Client: A tyrosine, flanked on its strand by a methionine and a leucine, marks this site on a Klebsiella pneumoniae glycosyltransferase.

The target is: MVSGRIEPRKNQIRIINDLCTTNYKICFVGGANENNAIYFDKFMELINRFPNMMYLGKVSPEEMTRLYYKSKIHISASWFEVSSLVDLEAYYCGCSVISSKNGYTSELLGERVFYFDPKENENLSAVVGDAMKAIPVKDYKEFIAMHHDWEINSLKLLRDLEYKIEGRNV

The starting nanobody is: EVQLVESGGGLVQTGGSLRLSCTASGSFSDFLQMGWYRQVPGTQYELVAGIYSDGYINYEDSVKGRFTISRDNAKNTLYLQMNSLKPEDTGMYYCAGFHRSILERSWGQGTQVTVSS

The two are predicted to dock like this:
């Protein structure tokens, strides 16, 4: 699963190019970026070329949580990230997470997730193979305890994750 | 099991019109994405028109302004209105959608569209 707006910063085309010949089924979820029609058109061309690649558009937050729960892997290959809420959401919904090295996920989750550097010639398929072997974590209470030392802007995300995780336990 | 069934294909002359219909055995509200696809023999499927859960609509460049996709959730029906048909539009047309519960694209059996010169 890959979440985020379809735009050059999110680097979805790299994910398609690295994984298009694999048997992995990959869903891209996020709104079109009208300010980058050339990038979106190229993205859609690749989506339509490869039957294992699926684009779902923008979905509700409830549907996003359902997709995280049912997905084995979440991938972020962004060139730049200030704060990747989707990496945290995916992790605590039980995904094995592959995060961009160019974000702050390492300061929040450390060695709990896998990392990919979009500046390297490393093929993403090898990192996905390693992530597929990982045992997912489904302990939201551990996440909150670890997060007590975090920045203020993360508190809203933690409450939202706690609500959604507890909703699934019923 | 979700079944998709297409209808409305046939033989038409250049400049003619056809309306394709797709019905589902389940609720269309369970599809996050639906679309019409066509296959040229020996190639992969291509998206002709797609409709998404947020109301976004995408058309392949060669059909823009000639084809219109629409969706009626109450009737569990997806439509493709095909106007100003060209011989290049000839092919097998498939209804397909991504079902939230299966996490896979479900395909219909297809309907043949043939446009004569």
């Amino acid at each position: 699963m890959v979440s985020g707006r379809i735009e050059p910063r999110k680097n979805q085309i790299r994910i398609i190019n690295d994984l298009c010949t694999t048997n992995y089924k990959i869903c891209f979820v996020g709104g079109a970026n009208e300010n980058n029609a050339i990038y979106f058109d190229k993205f859609m061309e690749l989506i339509n070329r490869f039957p294992n690649m699926m684009y779902l558009g923008k979905v509700s937050p409830e549907e996003m949580t359902r997709l995280y729960y049912k997905s084995k892997i979440h991938i972020s290959a962004s060139w730049f990230e200030v704060s990747s809420l989707v990496d945290l959401e995916a992790y605590y919904c039980g995904c094995s997470v592959i995060s961009s090295k160019n974000g702050y996920t390492s300061e929040l989750l450390g060695e709990r997730v896998f990392y990919f550097d979009p500046k390297e010639n490393e093929n993403l398929s090898a990192v996905v193979g390693d992530a597929m072997k990982a045992i997912p974590v489904k302990d939201y209470k551990e996440f909150i305890a670890m997060h007590h030392d975090w920045e203020i802007n993360s508190l809203k995300l933690l409450r939202d994750l706690e609500y959604k995780i507890e909703g699934r336990n019923v | 099991e979700v079944q998709l069934v297409e209808s409305g294909g046939g033989l038409v002359q250049t400049g003619g019109s056809l309306r394709l219909s797709c019905t589902a055995s389940g609720s269309f509200s369970d599809f996050l994405q639906m679309g019409w696809y066509r296959q040229v023999p020996g190639t992969q499927y291509e998206l002709v028109a797609g409709i998404y859960s947020d109301g976004y609509i995408n058309y392949e460049d060669s059909v823009k302004g000639r084809f219109t996709i629409s969706r009626d959730n109450a009737k569990n029906t997806l439509y493709l209105q095909m106007n100003s048909l060209k011989p290049e539009d000839t092919g097998m047309y498939y209804c397909a959608g991504f079902h939230r519960s299966i996490l896979e694209r479900s395909w219909g059996q297809g309907t043949q569209v043939t446009v004569s010169s």

Consultant: All structures and outcomes here are computed rather than measured, so real binding may differ.

Client: Take binder mutations L to P at position 32 and S to Y at position 53. In CDR1, L32 touches target E63 and L67; in CDR2, S53 hydrogen-bonds to target K58's backbone.

Consultant: Predicted binding is much weaker, and no reliable pose emerges. Proline may distort its loop, or tyrosine may crowd the interface.

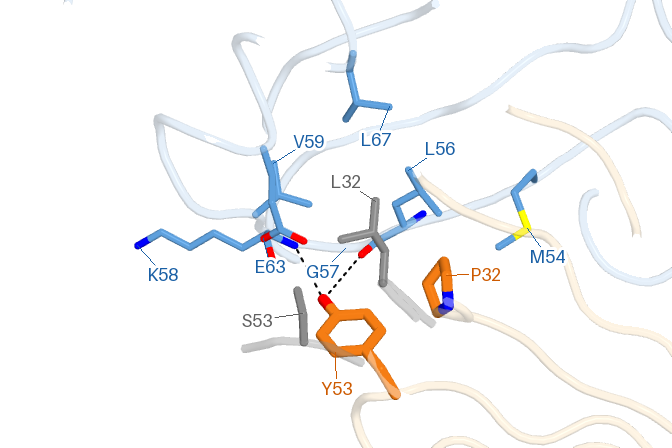
Binder P32 and Y53 appear near target K58, E63 and L67, with old side chains gray, new ones orange and target residues blue. Dashes in these pictures mark polar contacts in a single prediction; the description keeps to bonds found in a majority of the models.

Client: What about Y to R at position 52 and F to I at position 98? Y52 rests on target Y55 and L56, and CDR3's F98 on target C27, M54 and L56.

Consultant: That is a predicted loss, with uncertain placement. Both mutations remove rings from a largely hydrophobic surface, so either could be responsible.

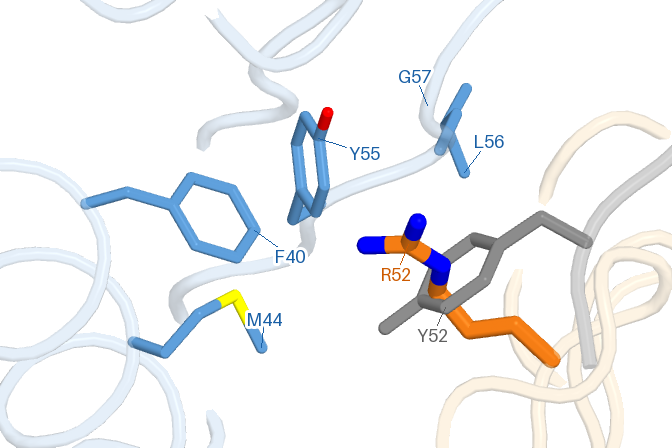
Y to R at position 52 is shown with target Y55 and L56.

Client: And S to V at position 53 with D to G at position 54? Both original residues hydrogen-bond to target K58's backbone.

Consultant: The pair is computed to be unfavorable. The pose is unclear, but neither replacement has a side chain able to hydrogen-bond, which may matter.

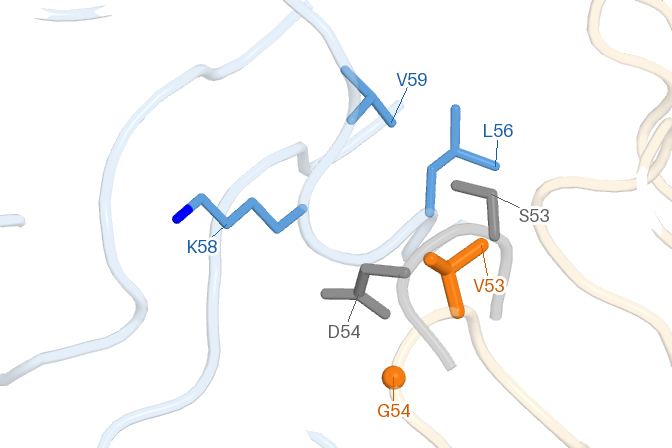
Binder V53 and G54 appear with target K58 and V59.

Client: Consider L to W at position 32 and R to K at position 100. L32 meets target E63 and L67; CDR3's R100 forms a salt bridge with E63, near target R66.

Consultant: A large predicted loss follows, without a dependable pose. Tryptophan may be too bulky, or lysine may keep the charge but miss arginine's geometry.

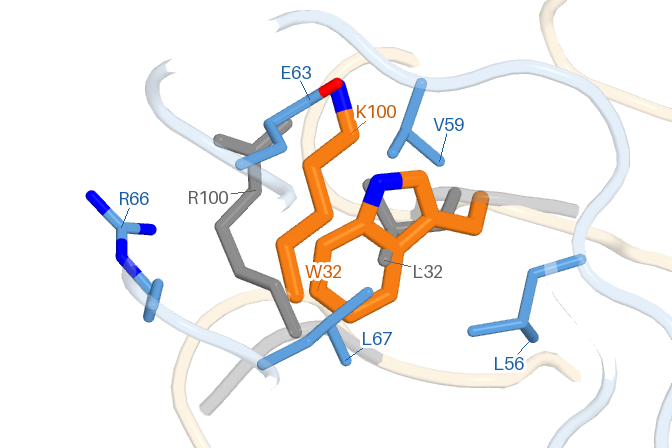
Binder W32 and K100 appear with target E63, R66 and L67.

Client: How about Q to M at position 33, where CDR1 touches target L56?

Consultant: Predicted binding is about the same, so the start remains the running best. Methionine only grazes target Y55, apparently burying little surface.

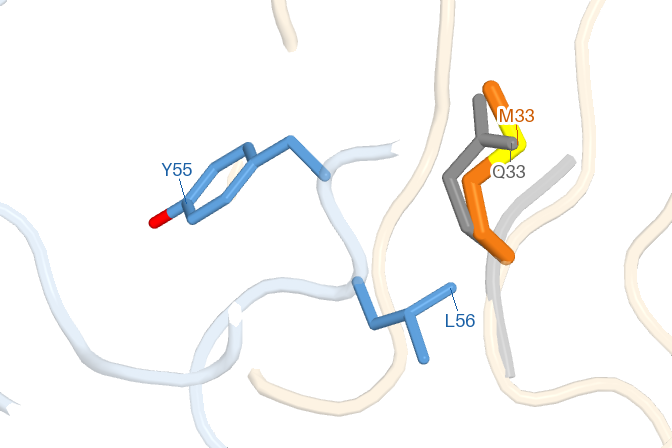
Q to M at position 33 is shown with target Y55 and L56.

Client: What of L to G at position 32 and R to Q at position 105? L32 contacts target E63 and L67, while CDR3's R105 skims target P51, M53 and M54.

Consultant: This design is computed to be strongly unfavorable and cannot be placed reliably. Glycine removes a hydrophobic side chain and may loosen CDR1, though the mutations aren't separated here.

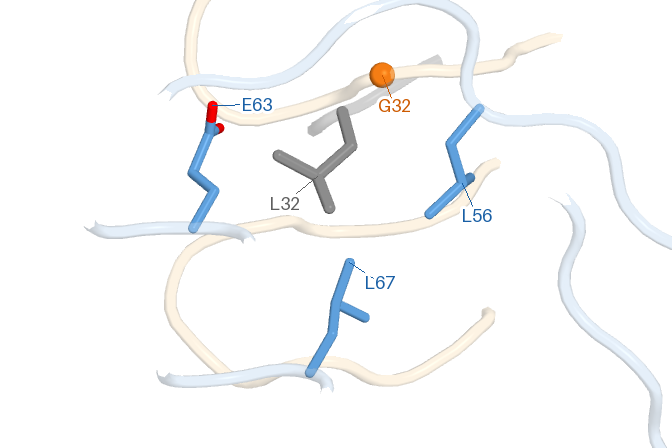
L to G at position 32 is shown with target E63 and L67.

Client: And D to E at position 54 with Y to F at position 56? These CDR2 residues touch the target at K58 and at A32 and F40, respectively.

Consultant: Predicted binding is stronger, making this the running best. E54 lies against target K58 and V59 and hydrogen-bonds to S60's backbone, while F56 keeps the tyrosine's partners. Longer reach or a less polar ring could explain it.

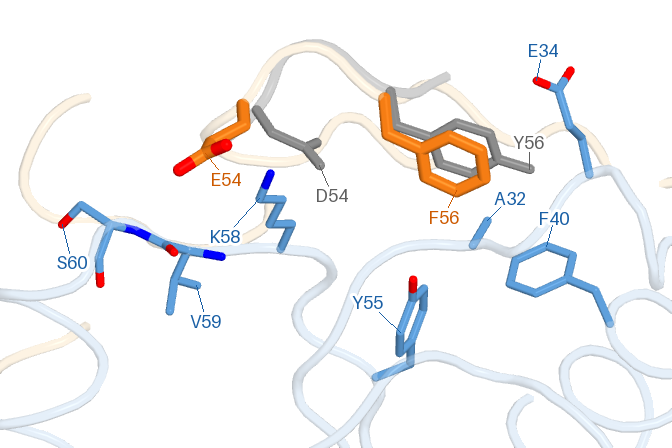
Binder E54 and F56 appear with target F40, K58 and S60.

Client: On that design, what about R to Q at position 105 alone? The arginine brushes target M53 and M54.

Consultant: It brings a predicted gain and is carried forward. Q105 settles against target M54, perhaps fitting better because it is shorter and uncharged. The pose shifts: binder L32 trades target E63 for V59, binder N58 reaches target M44, and binder L47 forms a backbone hydrogen bond with target N48. The earlier paired loss therefore probably reflects the glycine.

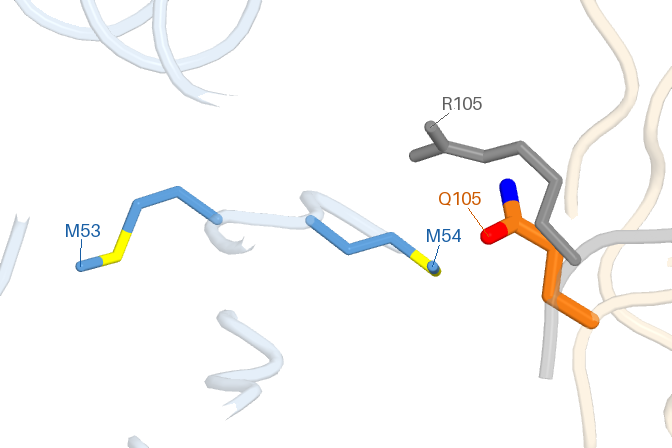
R to Q at position 105 is shown with target M53 and M54.

Client: Take F to L at position 98 and E to S at position 104. In CDR3, F98 now covers target M54, L56 and L67, and E104 forms a salt bridge with target K70.

Consultant: Predicted binding is far weaker, with no trustworthy pose. Losing the ring, the charge pair or both may be the cause.

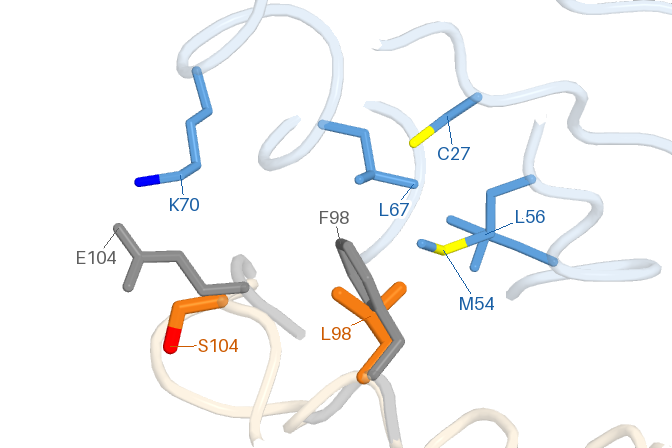
Binder L98 and S104 are overlaid on the earlier pose beside target M54, L56 and K70.

Client: What about Y to W at position 52 and S to L at position 101? Y52 touches target Y55 and L56; CDR3's S101 has no consistent partner.

Consultant: This is computed to be favorable and becomes the running best. W52 keeps those partners, adds target M44 and hydrogen-bonds to Y55's backbone; binder F56 also reaches M44. L101 merely grazes target R66, so the larger ring and its NH donor are the likelier, though unproven, explanation.

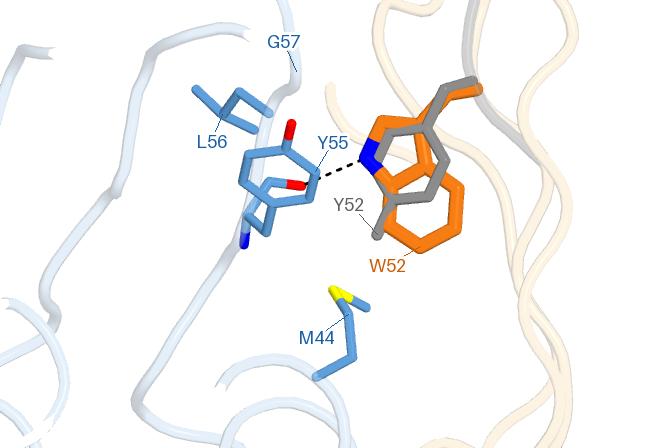
Y to W at position 52 is shown with target M44, Y55 and L56.

Client: And E to F at position 54 with R to Y at position 100? E54 now only brushes target G57 and K58, while R100 pairs with target E63.

Consultant: The predicted loss is large. F54 meets target G57, Y100 lies against target E63 and R66, and binder L32 leaves target V59. The new packing may not repay the lost salt bridge.

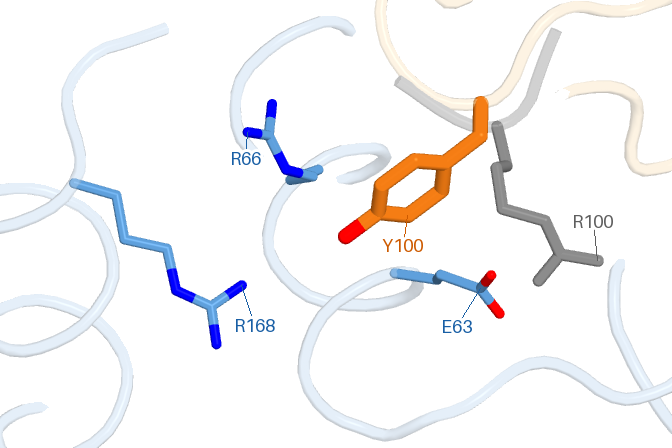
R to Y at position 100 is shown with target E63 and R66.

Client: Consider F to S at position 98 and I to Y at position 102. F98 sits on target M54, L56 and L67, and CDR3's I102 hydrogen-bonds through its backbone to target K70.

Consultant: Together they are computed to be highly unfavorable, and the pose is unresolved. Small, polar serine probably suits that hydrophobic patch poorly, though tyrosine may contribute.

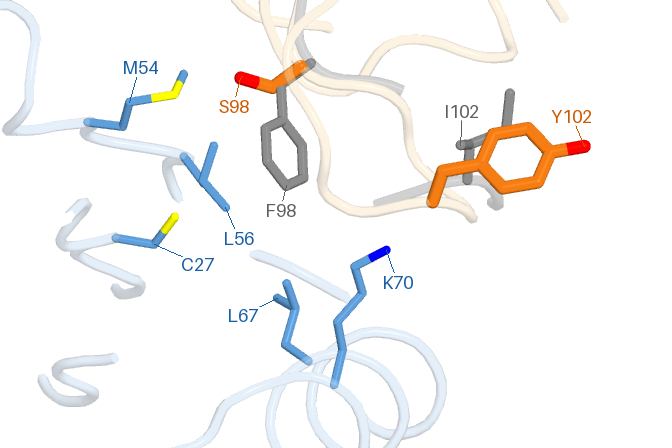
Binder S98 and Y102 are overlaid on the earlier pose beside target M54, L67 and K70.

Client: What does F to L at position 98 do alone, at that same patch?

Consultant: Predicted binding is much weaker, with no credible placement. Hydrophobicity alone seems insufficient; the patch probably needs phenylalanine's size and flat face.

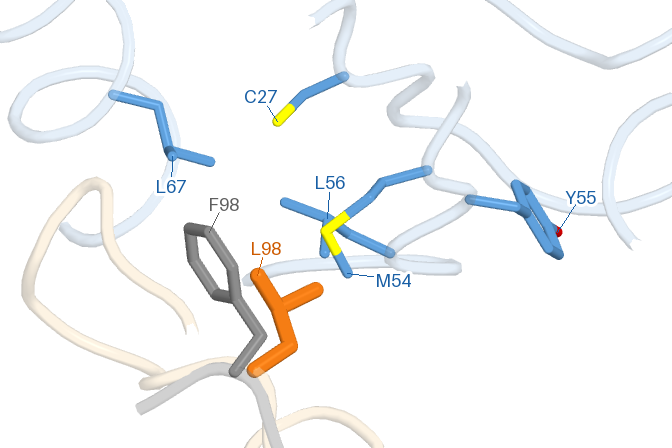
F to L at position 98 is overlaid on the earlier pose beside target M54, L56 and L67.

Client: And F to I at position 98 with I to F at position 102, which touch that patch and target K70, respectively?

Consultant: Another large predicted loss results. F102 keeps the backbone bond, while I98 touches target M54 and L56 but misses L67. A ring elsewhere in the loop apparently cannot compensate.

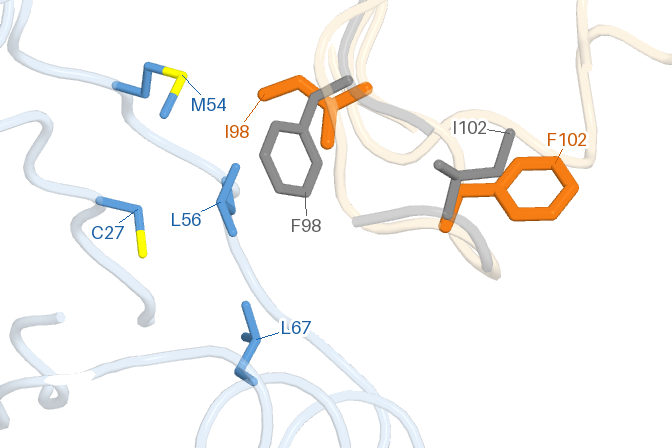
Binder I98 and F102 appear with target M54, L56 and L67.

Client: How about F to E at position 56 and Y to E at position 59? In CDR2, F56 nestles against target F40, M44 and Y55, and Y59 skims target N48.

Consultant: Predicted binding is far weaker. E56 finds no stable partner, E59 still skims N48, and binder Y45 loses target P51. A charge probably fits the ring's nonpolar surroundings badly.

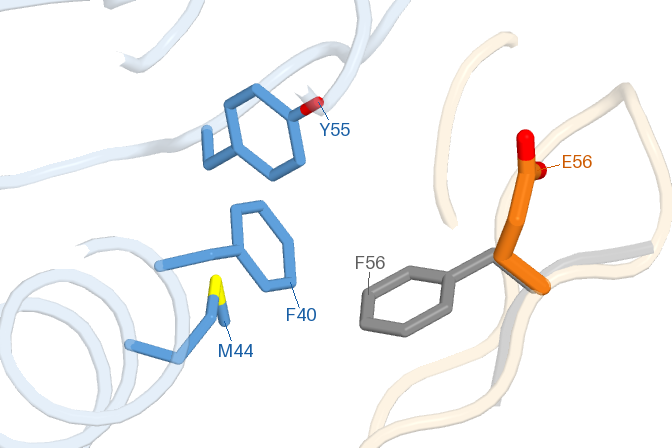
F to E at position 56 is shown with target F40, M44 and Y55.

Client: Take W to Y at position 52 and E to S at position 104. W52 engages target M44, Y55 and L56; E104 pairs with target K70.

Consultant: That gives a predicted loss. Y52 retains Y55 and L56 but lacks the backbone hydrogen bond, both it and binder F56 lose M44, and S104 makes no lasting contact. Either mutation could account for it.

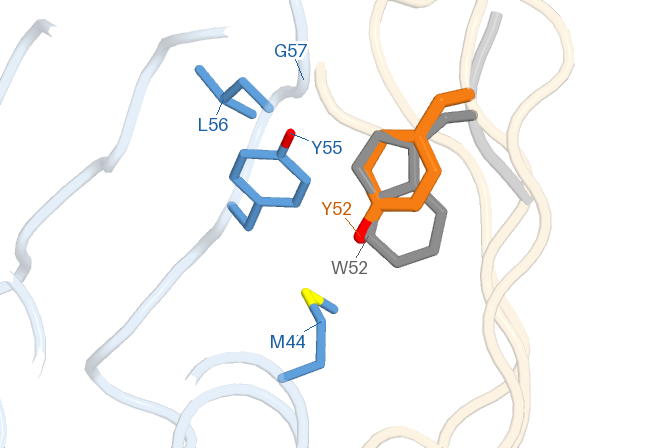
W to Y at position 52 is shown with target M44, Y55 and L56.

Client: What of L to F at position 32 and L to G at position 101? L32 touches target V59, and L101 grazes target R66.

Consultant: Predicted binding is essentially unchanged, so the running best stays. F32 spans target L56, V59 and E63, and G101's backbone hydrogen-bonds to R66, but binder F98 loses target L67. These changes may cancel.

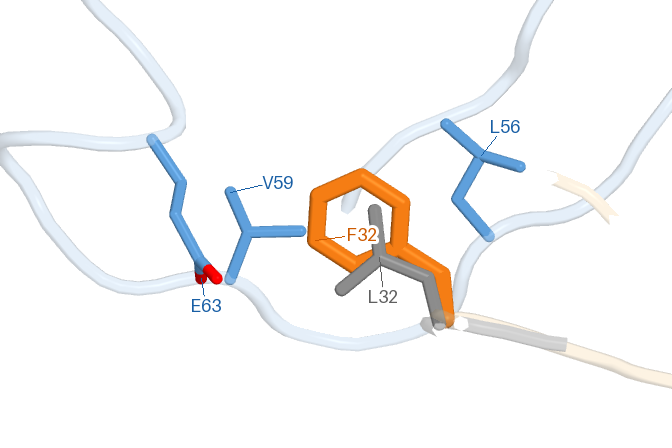
L to F at position 32 is shown with target L56, V59 and E63.

Client: And I to S at position 102 with Q to F at position 105? I102's backbone bonds to target K70, and Q105 rests on target M54.

Consultant: The design is computed to be strongly unfavorable. F105 still meets M54, but S102 hardly reaches K70. Serine may alter the loop's shape, though the added ring could also be responsible.

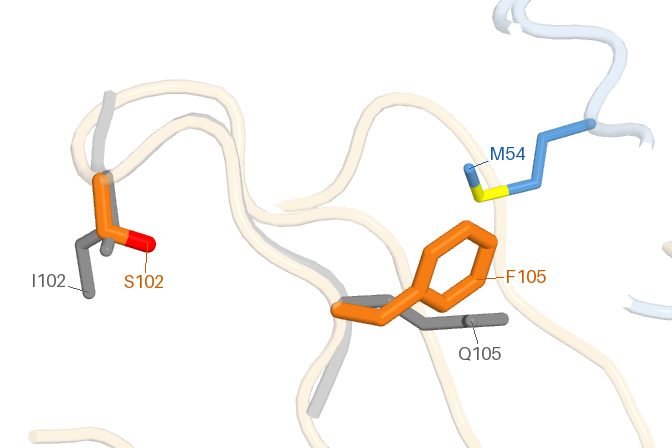
Binder S102 and F105 appear with target M54.

Client: Which design is best overall?

Consultant: The one carrying W52, E54, F56, L101 and Q105, whose predicted binding is far stronger than the start's, with a confidently modelled interface: EVQLVESGGGLVQTGGSLRLSCTASGSFSDFLQMGWYRQVPGTQYELVAGIWSEGFINYEDSVKGRFTISRDNAKNTLYLQMNSLKPEDTGMYYCAGFHRLILEQSWGQGTQVTVSS

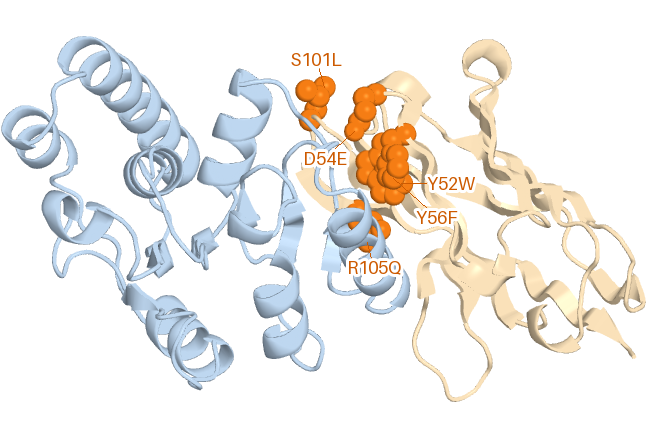
The final complex shows the target in pale blue and the binder in pale orange, with side chains changed from the start as orange spheres.

Client: So what does this target want?

Consultant: The predictions favor aromatic binder residues around the target's M54, Y55 and L56 strand: F98 reaching target L67, W52 hydrogen-bonding to the strand's backbone, and F56 against target F40 and M44. They also favor neutral Q105 beside target M54, and binder R100, E104 and I102's backbone engaging target E63 and K70. Single mutations support F98 and Q105; the rest is inferred from pairs.

On the binder, keep leucine or phenylalanine at 32; positions 33 and 101 look more tolerant. Avoid shrinking 98, charging 56, removing the salt bridges, or putting proline, glycine or tryptophan at 32.